# Fitting a nanobody to an MmcQ/YjbR family protein

This site asks a binder to cover hydrophobic side chains while accommodating the charged groups beside them. The target, an MmcQ/YjbR family DNA-binding protein from Geodermatophilaceae, presents helices that mix leucines and a tryptophan with acidic residues, next to a C-terminal stretch rich in arginine and proline. Every structure and binding outcome here comes from computation, not measurement.

Target sequence: MDVDAAAAAALALPGVTEADHHGRRSFRVGGGKVLATVPADGVLNVLVGEDLAHAVSAQPGVELLWWGQKLSGVRVELALVDAALLDELLQDAWARRAPAALRRPEP

Starting nanobody: QLQLVESGGGLVQAGGSMRLSCAASGFSSNDRFGWHRQAPGKQRELVAKIGNYLINYDDSVKGRFTISRDNTKNTVYLQMNSLKVEDTAVYYCAALVFGGGGAYYYWGQGTQVTVSS

Structure prediction before any mutation:
């Protein structure tokens, strides 16, 4: 997939907005917490938890993303990942950051 | 429309095994599912969850319980082995669905599991 498709998937999540991050696209929830960024054309950083990052690290186009010595998520090559993988990544990053008000009880 | 129905609960001796099933009508193969449990006088707690890539367990059941799903049968399972008296609870199937401006949990009615010493 391309960056525009990835952006649409991120923006479909509750409370997610797009903002500039040093001239690159970023996706945030709750008015400030970054869940994903676009560091380069065709690439998305997704700030998933360590368990999911390790679980997907062998998938084509997925690399572990480190902030210093802390595993902060994954970097994905969007041309090599499908919608199901991206959705699980984005939903995990969202769930780790979304405020309680965005988590609705069942209807 | 969207419905979760648990089955397979009952009475079992400590050390025994039991498999719970959750029929998940109307959900997508990409929806996230889990099993929760609630013992008398306690809050409902997550037992296990399953997505397309990640499976997680509460530490109290790790190595004893296995969550799985069969998308062709729209069914989520919880295999419970080496059961203990403290596993006694009502077990609920749950799904987390994204859409319509929110993240929504759906719950089944629950199935009782009673582990006797």

Residues are numbered sequentially along each chain, with no antibody numbering scheme. At the start, the binder's CDR1 and CDR2 meet the target's helices, while CDR3 runs past target W94 and along the C-terminal stretch. This design is the first running best, and each trial mutates whichever design holds that place.

## Trial 1: N56D and Y105N

Binder N56, in CDR2, hydrogen-bonds to target D51, and binder Y105, in CDR3, pairs its backbone with that of target E106. With both mutated, predicted binding is essentially unchanged, and the start remains the running best.

Binder N105 makes backbone bonds to target R104 and E106. Like charges also meet, with binder D56 near target D51 and binder K49 near target R96. These effects may cancel, or each may be small.

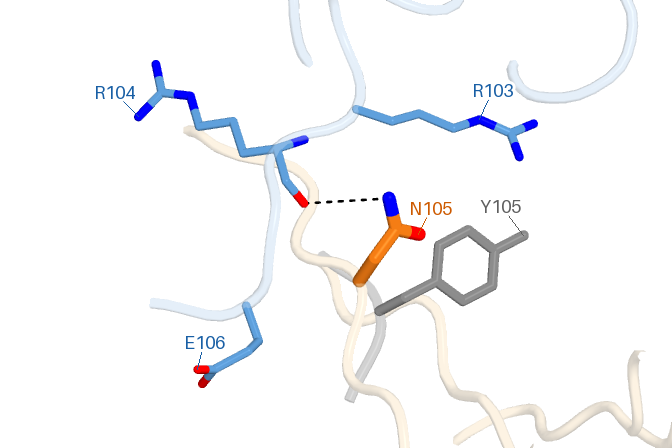
Y105N beside target R103, R104 and E106, with the old side chain gray, the new one orange and target residues blue. Only one of the repeated predictions is pictured each time, with dashes for its possible hydrogen bonds; the text goes by what most predictions agree on, which may be fewer bonds.

## Trial 2: L96F and A103G

In the binder's CDR3, L96 has no lasting target contact, whereas A103 rests against target W94 and shares a backbone hydrogen bond with target R104. The double mutant is predicted to bind more weakly and is dropped.

It cannot be placed reliably on the target, so contacts offer no explanation, and this trial cannot separate the two mutations.

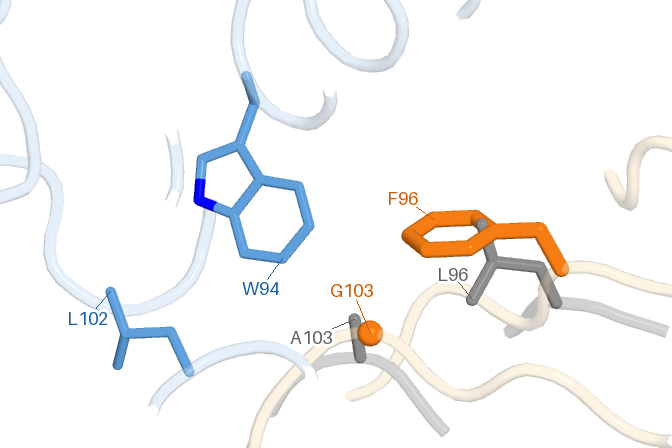
A103G and L96F, shown with target W94 and L102.

## Trial 3: Y104R

The ring of binder Y104, in CDR3, lies against target R104 and P107. Arginine in its place comes out behind in the prediction, so the tyrosine stays.

The modelled pose is uncertain. Plausibly, the mutation gives up ring packing against proline while bringing positive charge to an already arginine-rich stretch.

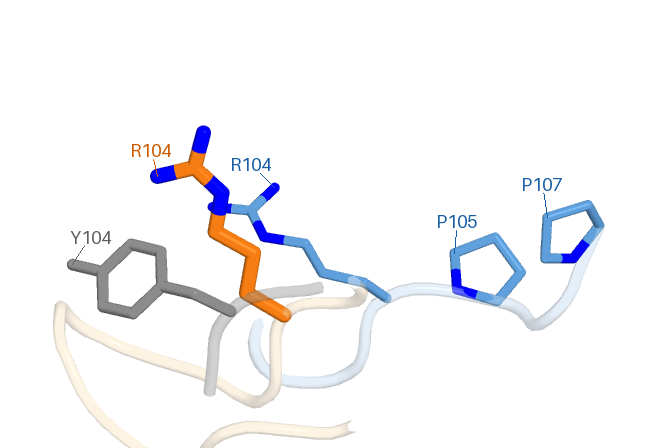
Y104R next to target R104, P105 and P107.

## Trial 4: A103G

This mutation removes only the methyl group of binder A103, the residue that touches target W94. Predicted binding is reduced, and the running best stands.

No dependable pose emerges, but glycine alone is evidently enough to cause a setback like that of trial 2. Lost packing and a looser backbone are both possible reasons.

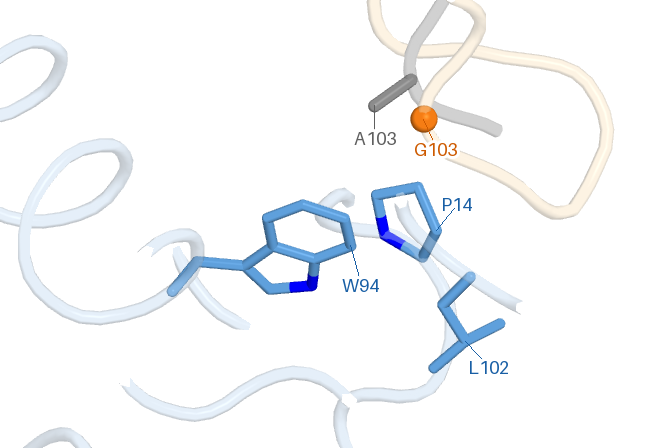
A103G amid target P14, W94 and L102.

## Trial 5: R32H and G51S

Binder R32, in CDR1, hydrogen-bonds to target Q91, while binder G51, in CDR2, only grazes target E88. The variant is predicted to bind far more tightly and becomes the running best.

Binder H32 keeps the bond to Q91, and S51 adds one to E88. Binder Y53 loses its contact with target Q59, and binder L54 its backbone bond to E88. A hydroxyl is a good partner for a carboxylate, which may explain the gain, but neither mutation is tested alone.

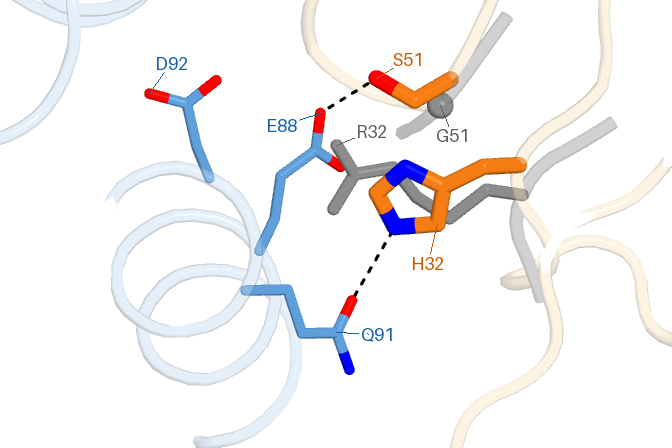
R32H and G51S with target E88, Q91 and D92.

## Trial 6: H32S and Y106V

Binder H32 bonds to target Q91, and binder Y106, in CDR3, leans on target E106 and P107. Shrinking both is expected to hurt, and neither mutation is kept.

Neither new residue holds a steady target contact, probably for lack of reach. Binder Y53 also loses its backbone bond to target E88, and binder Y104 its packing against target R104. New contacts from binder F98 to target P14 and from binder A103 to target L102 apparently do not compensate.

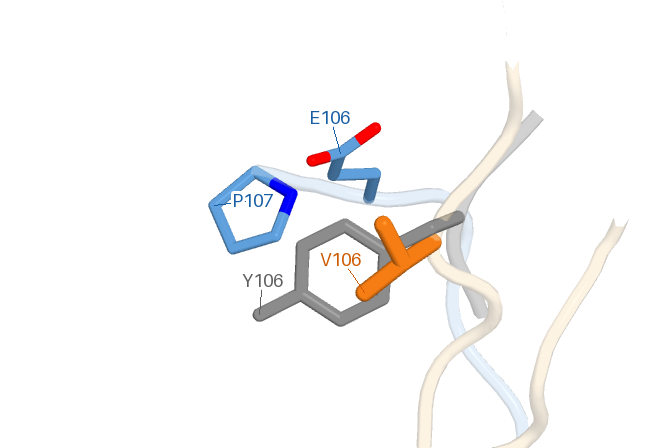
Y106V beside target E106 and P107.

## Trial 7: G101D

Binder G101, within a run of CDR3 glycines, brushes target A12 and P14. Aspartate leaves predicted binding about level, so the running best stays as it is.

Binder D101 makes a backbone hydrogen bond to target R104, and binder A103 gains one with target L102. Extra hydrogen bonds in a model do not always bring a predicted advantage.

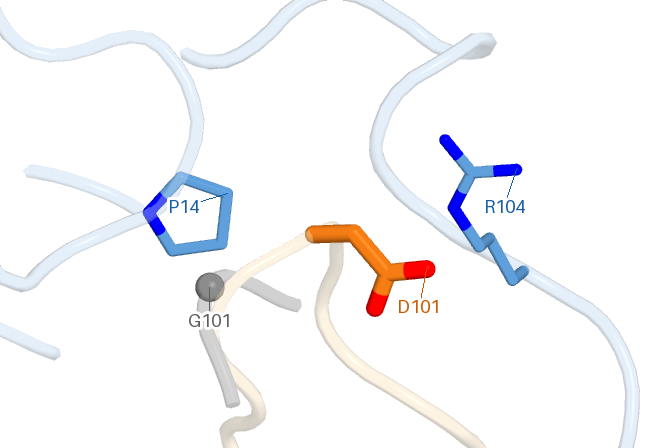
G101D with target P14 and R104, the old binder laid onto the new pose.

## Trial 8: G101D and Y105E

Binder G101 again starts in light contact with target A12 and P14. Binder Y105 lies against target R103 and pairs its backbone with target R104 and E106. Together the mutations are predicted to strengthen binding, and both enter the running best.

Binder E105 keeps the backbone pairing and forms a salt bridge with target R103. The bonds seen in trial 7 return, and binder framework residue W107 gains a backbone bond to target E106. Since G101D alone changes little, the new charge pair is the likely source of the gain, though D101 may cooperate.

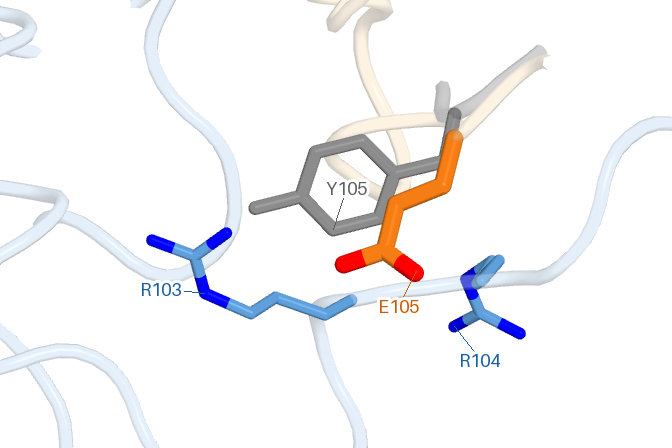
Y105E alongside target R103 and R104.

## Trial 9: F98N and G102L

In CDR3, binder F98 nestles against target L13, Q91 and W94, while binder G102 skims target P14, L102 and R104. Predicted binding is sharply reduced, and the pair is discarded.

There is no trustworthy pose to inspect. Asparagine may leave a largely hydrophobic patch poorly covered, leucine may crowd the loop, or both.

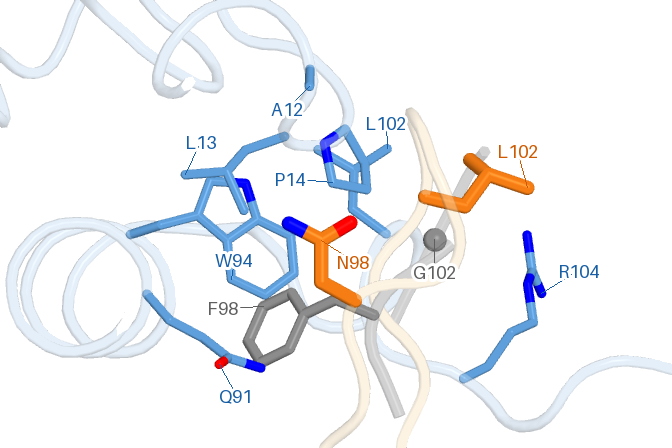
F98N and G102L among target residues including L13, P14, Q91, W94 and L102.

## Trial 10: Y104R and E105D

Binder Y104 contacts target R104 and P107, and binder E105 forms the salt bridge to target R103. This variant comes out far behind in the prediction and is set aside.

Binder D105 preserves the salt bridge and backbone bonds, and binder L96 now touches target R103. The new arginine contacts target P107 but not target R104, perhaps through charge repulsion. Trial 3 makes Y104R the stronger suspect, although the shorter acid may add to the cost.

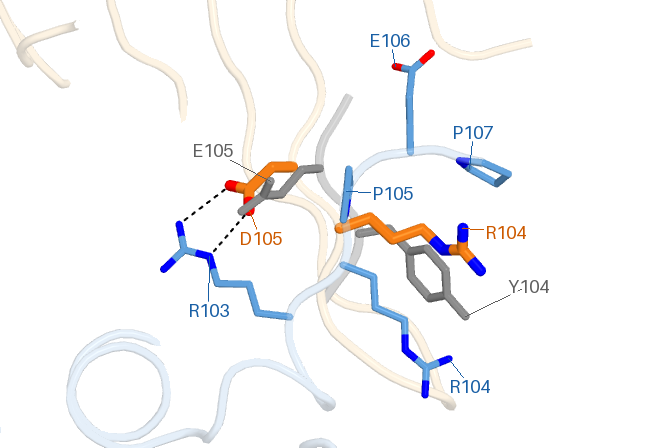
E105D and Y104R along target R103 through P107.

## Trial 11: A103E and Y104Q

Binder A103 sits on target W94 and pairs with the backbone of target L102 and R104, while binder Y104 covers target R104 and P107. Replacing both is predicted to weaken binding greatly, so neither mutation goes forward.

The variant's placement is too uncertain to assign contacts. Glutamate may be too large and polar beside the tryptophan, and glutamine lacks the tyrosine's flat ring, but their shares are unknown.

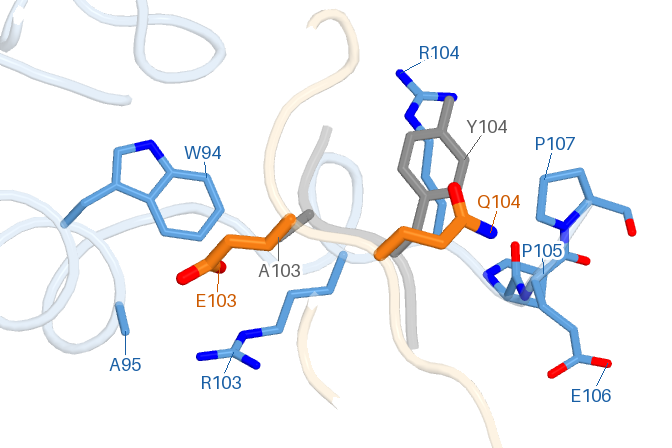
A103E and Y104Q near target W94, R104 and P107, the variant laid onto the earlier design's pose.

## Trial 12: G100S

Binder G100, in CDR3, makes only glancing contact with target A12 and P14. Predicted binding is about the same with serine, which is not adopted.

S100 touches those residues just as lightly, suggesting room for a small side chain but little for it to gain.

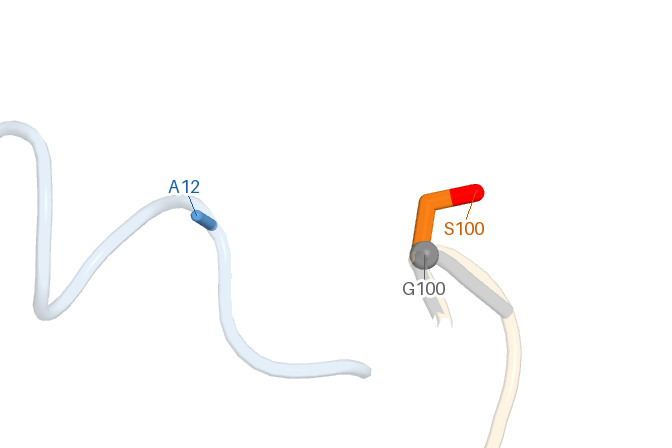
G100S near target A12.

## Trial 13: A103G

Binder A103, still against target W94, now becomes glycine in a design with more backbone bonds around it than in trial 4. The mutant is predicted to bind much more weakly, and alanine is retained.

G103 keeps its backbone bonds but loses the W94 contact. Although binder D101 now rests on target R104, the salt bridge to target R103 disappears, as do the backbone bonds from binder N52 to target E88 and from binder W107 to target E106. The methyl group probably helps seat the whole loop.

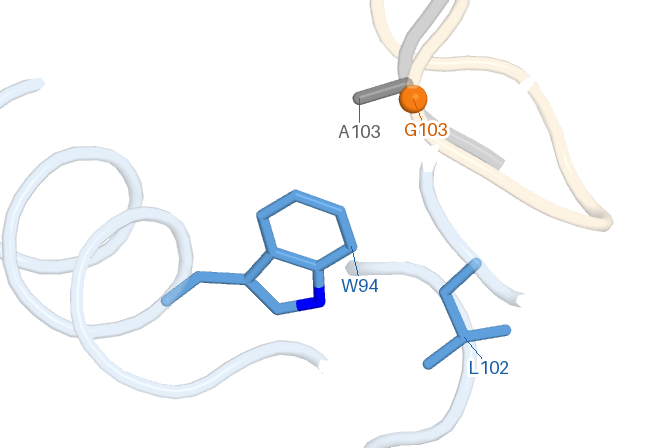
A103G beside target W94 and L102.

## Trial 14: N56S

Binder N56 hydrogen-bonds to target D51. Serine is expected neither to help nor to hurt appreciably, and the running best is unchanged.

The shorter S56 scarcely reaches D51, and binder N52 loses its backbone bond to target E88. The neutral hydrogen bond to D51 therefore seems to contribute little.

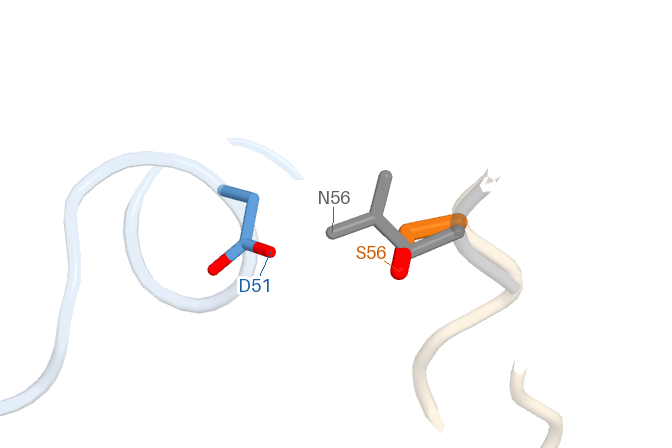
N56S with target D51.

## Trial 15: L54I

Binder L54, in CDR2, lies against D51 and L52 on a target helix. Its isomer falls far behind in the prediction, so leucine stays.

I54 keeps both contacts and adds target A55, yet binder N52 and Y53 lose their backbone bonds to target E88. Branching closer to the backbone may shift CDR2 away from that glutamate.

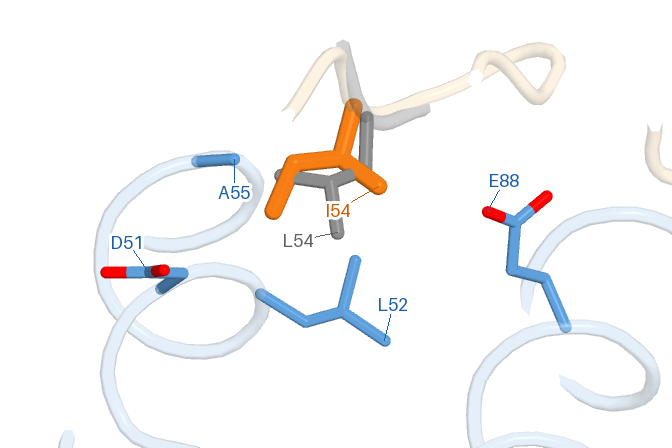
L54I among target D51, L52, A55 and E88.

## Trial 16: N56K

Binder N56, the hydrogen-bond partner of target D51, becomes lysine. Predicted binding is improved, and this variant becomes the running best.

K56 lies against D51 and forms a salt bridge with it. Serine here changes little, as does aspartate when paired with Y105N, so the position seems tolerant but able to profit from a long, positive side chain.

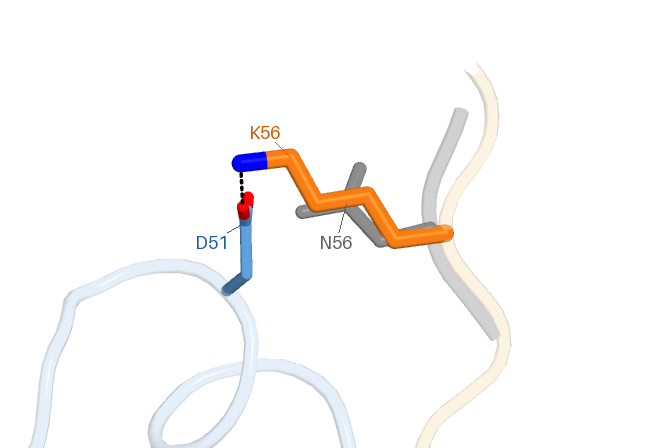
N56K with target D51.

## What this target wants from a binder

The overall best design carries R32H, G51S, N56K, G101D and Y105E. Its interface is modelled with confidence, and it is predicted to bind far more tightly than the start.

Final nanobody: QLQLVESGGGLVQAGGSMRLSCAASGFSSNDHFGWHRQAPGKQRELVAKISNYLIKYDDSVKGRFTISRDNTKNTVYLQMNSLKVEDTAVYYCAALVFGGDGAYEYWGQGTQVTVSS

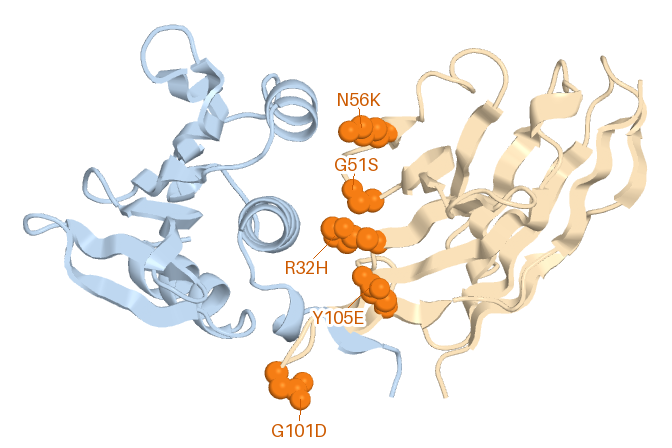
The whole final complex, with the target pale blue, the binder pale orange and the side chains that differ from the start as orange spheres.

The predictions favor a CDR3 that pairs its backbone with target L102, R104 and E106 and sets a small alanine, binder A103, against target W94. Aromatic binder residues flank it, with F98 on the patch around target L13 and W94, and Y104 and Y106 on target P107. The evidence for F98 and Y106 comes only from paired mutations.

Along the helices, the predictions favor binder H32 and S51, taken together, as hydrogen-bond partners for target Q91 and E88, with binder Y53 and L54 supplying packing. They also favor opposite charges, with binder K56 facing target D51 and binder E105 facing target R103.

On the binder, they argue against glycine at 103, arginine at 104 and isoleucine at 54, and more tentatively against a large acid at 103 or replacing the contacting CDR3 rings at 98, 104 and 106 with smaller side chains.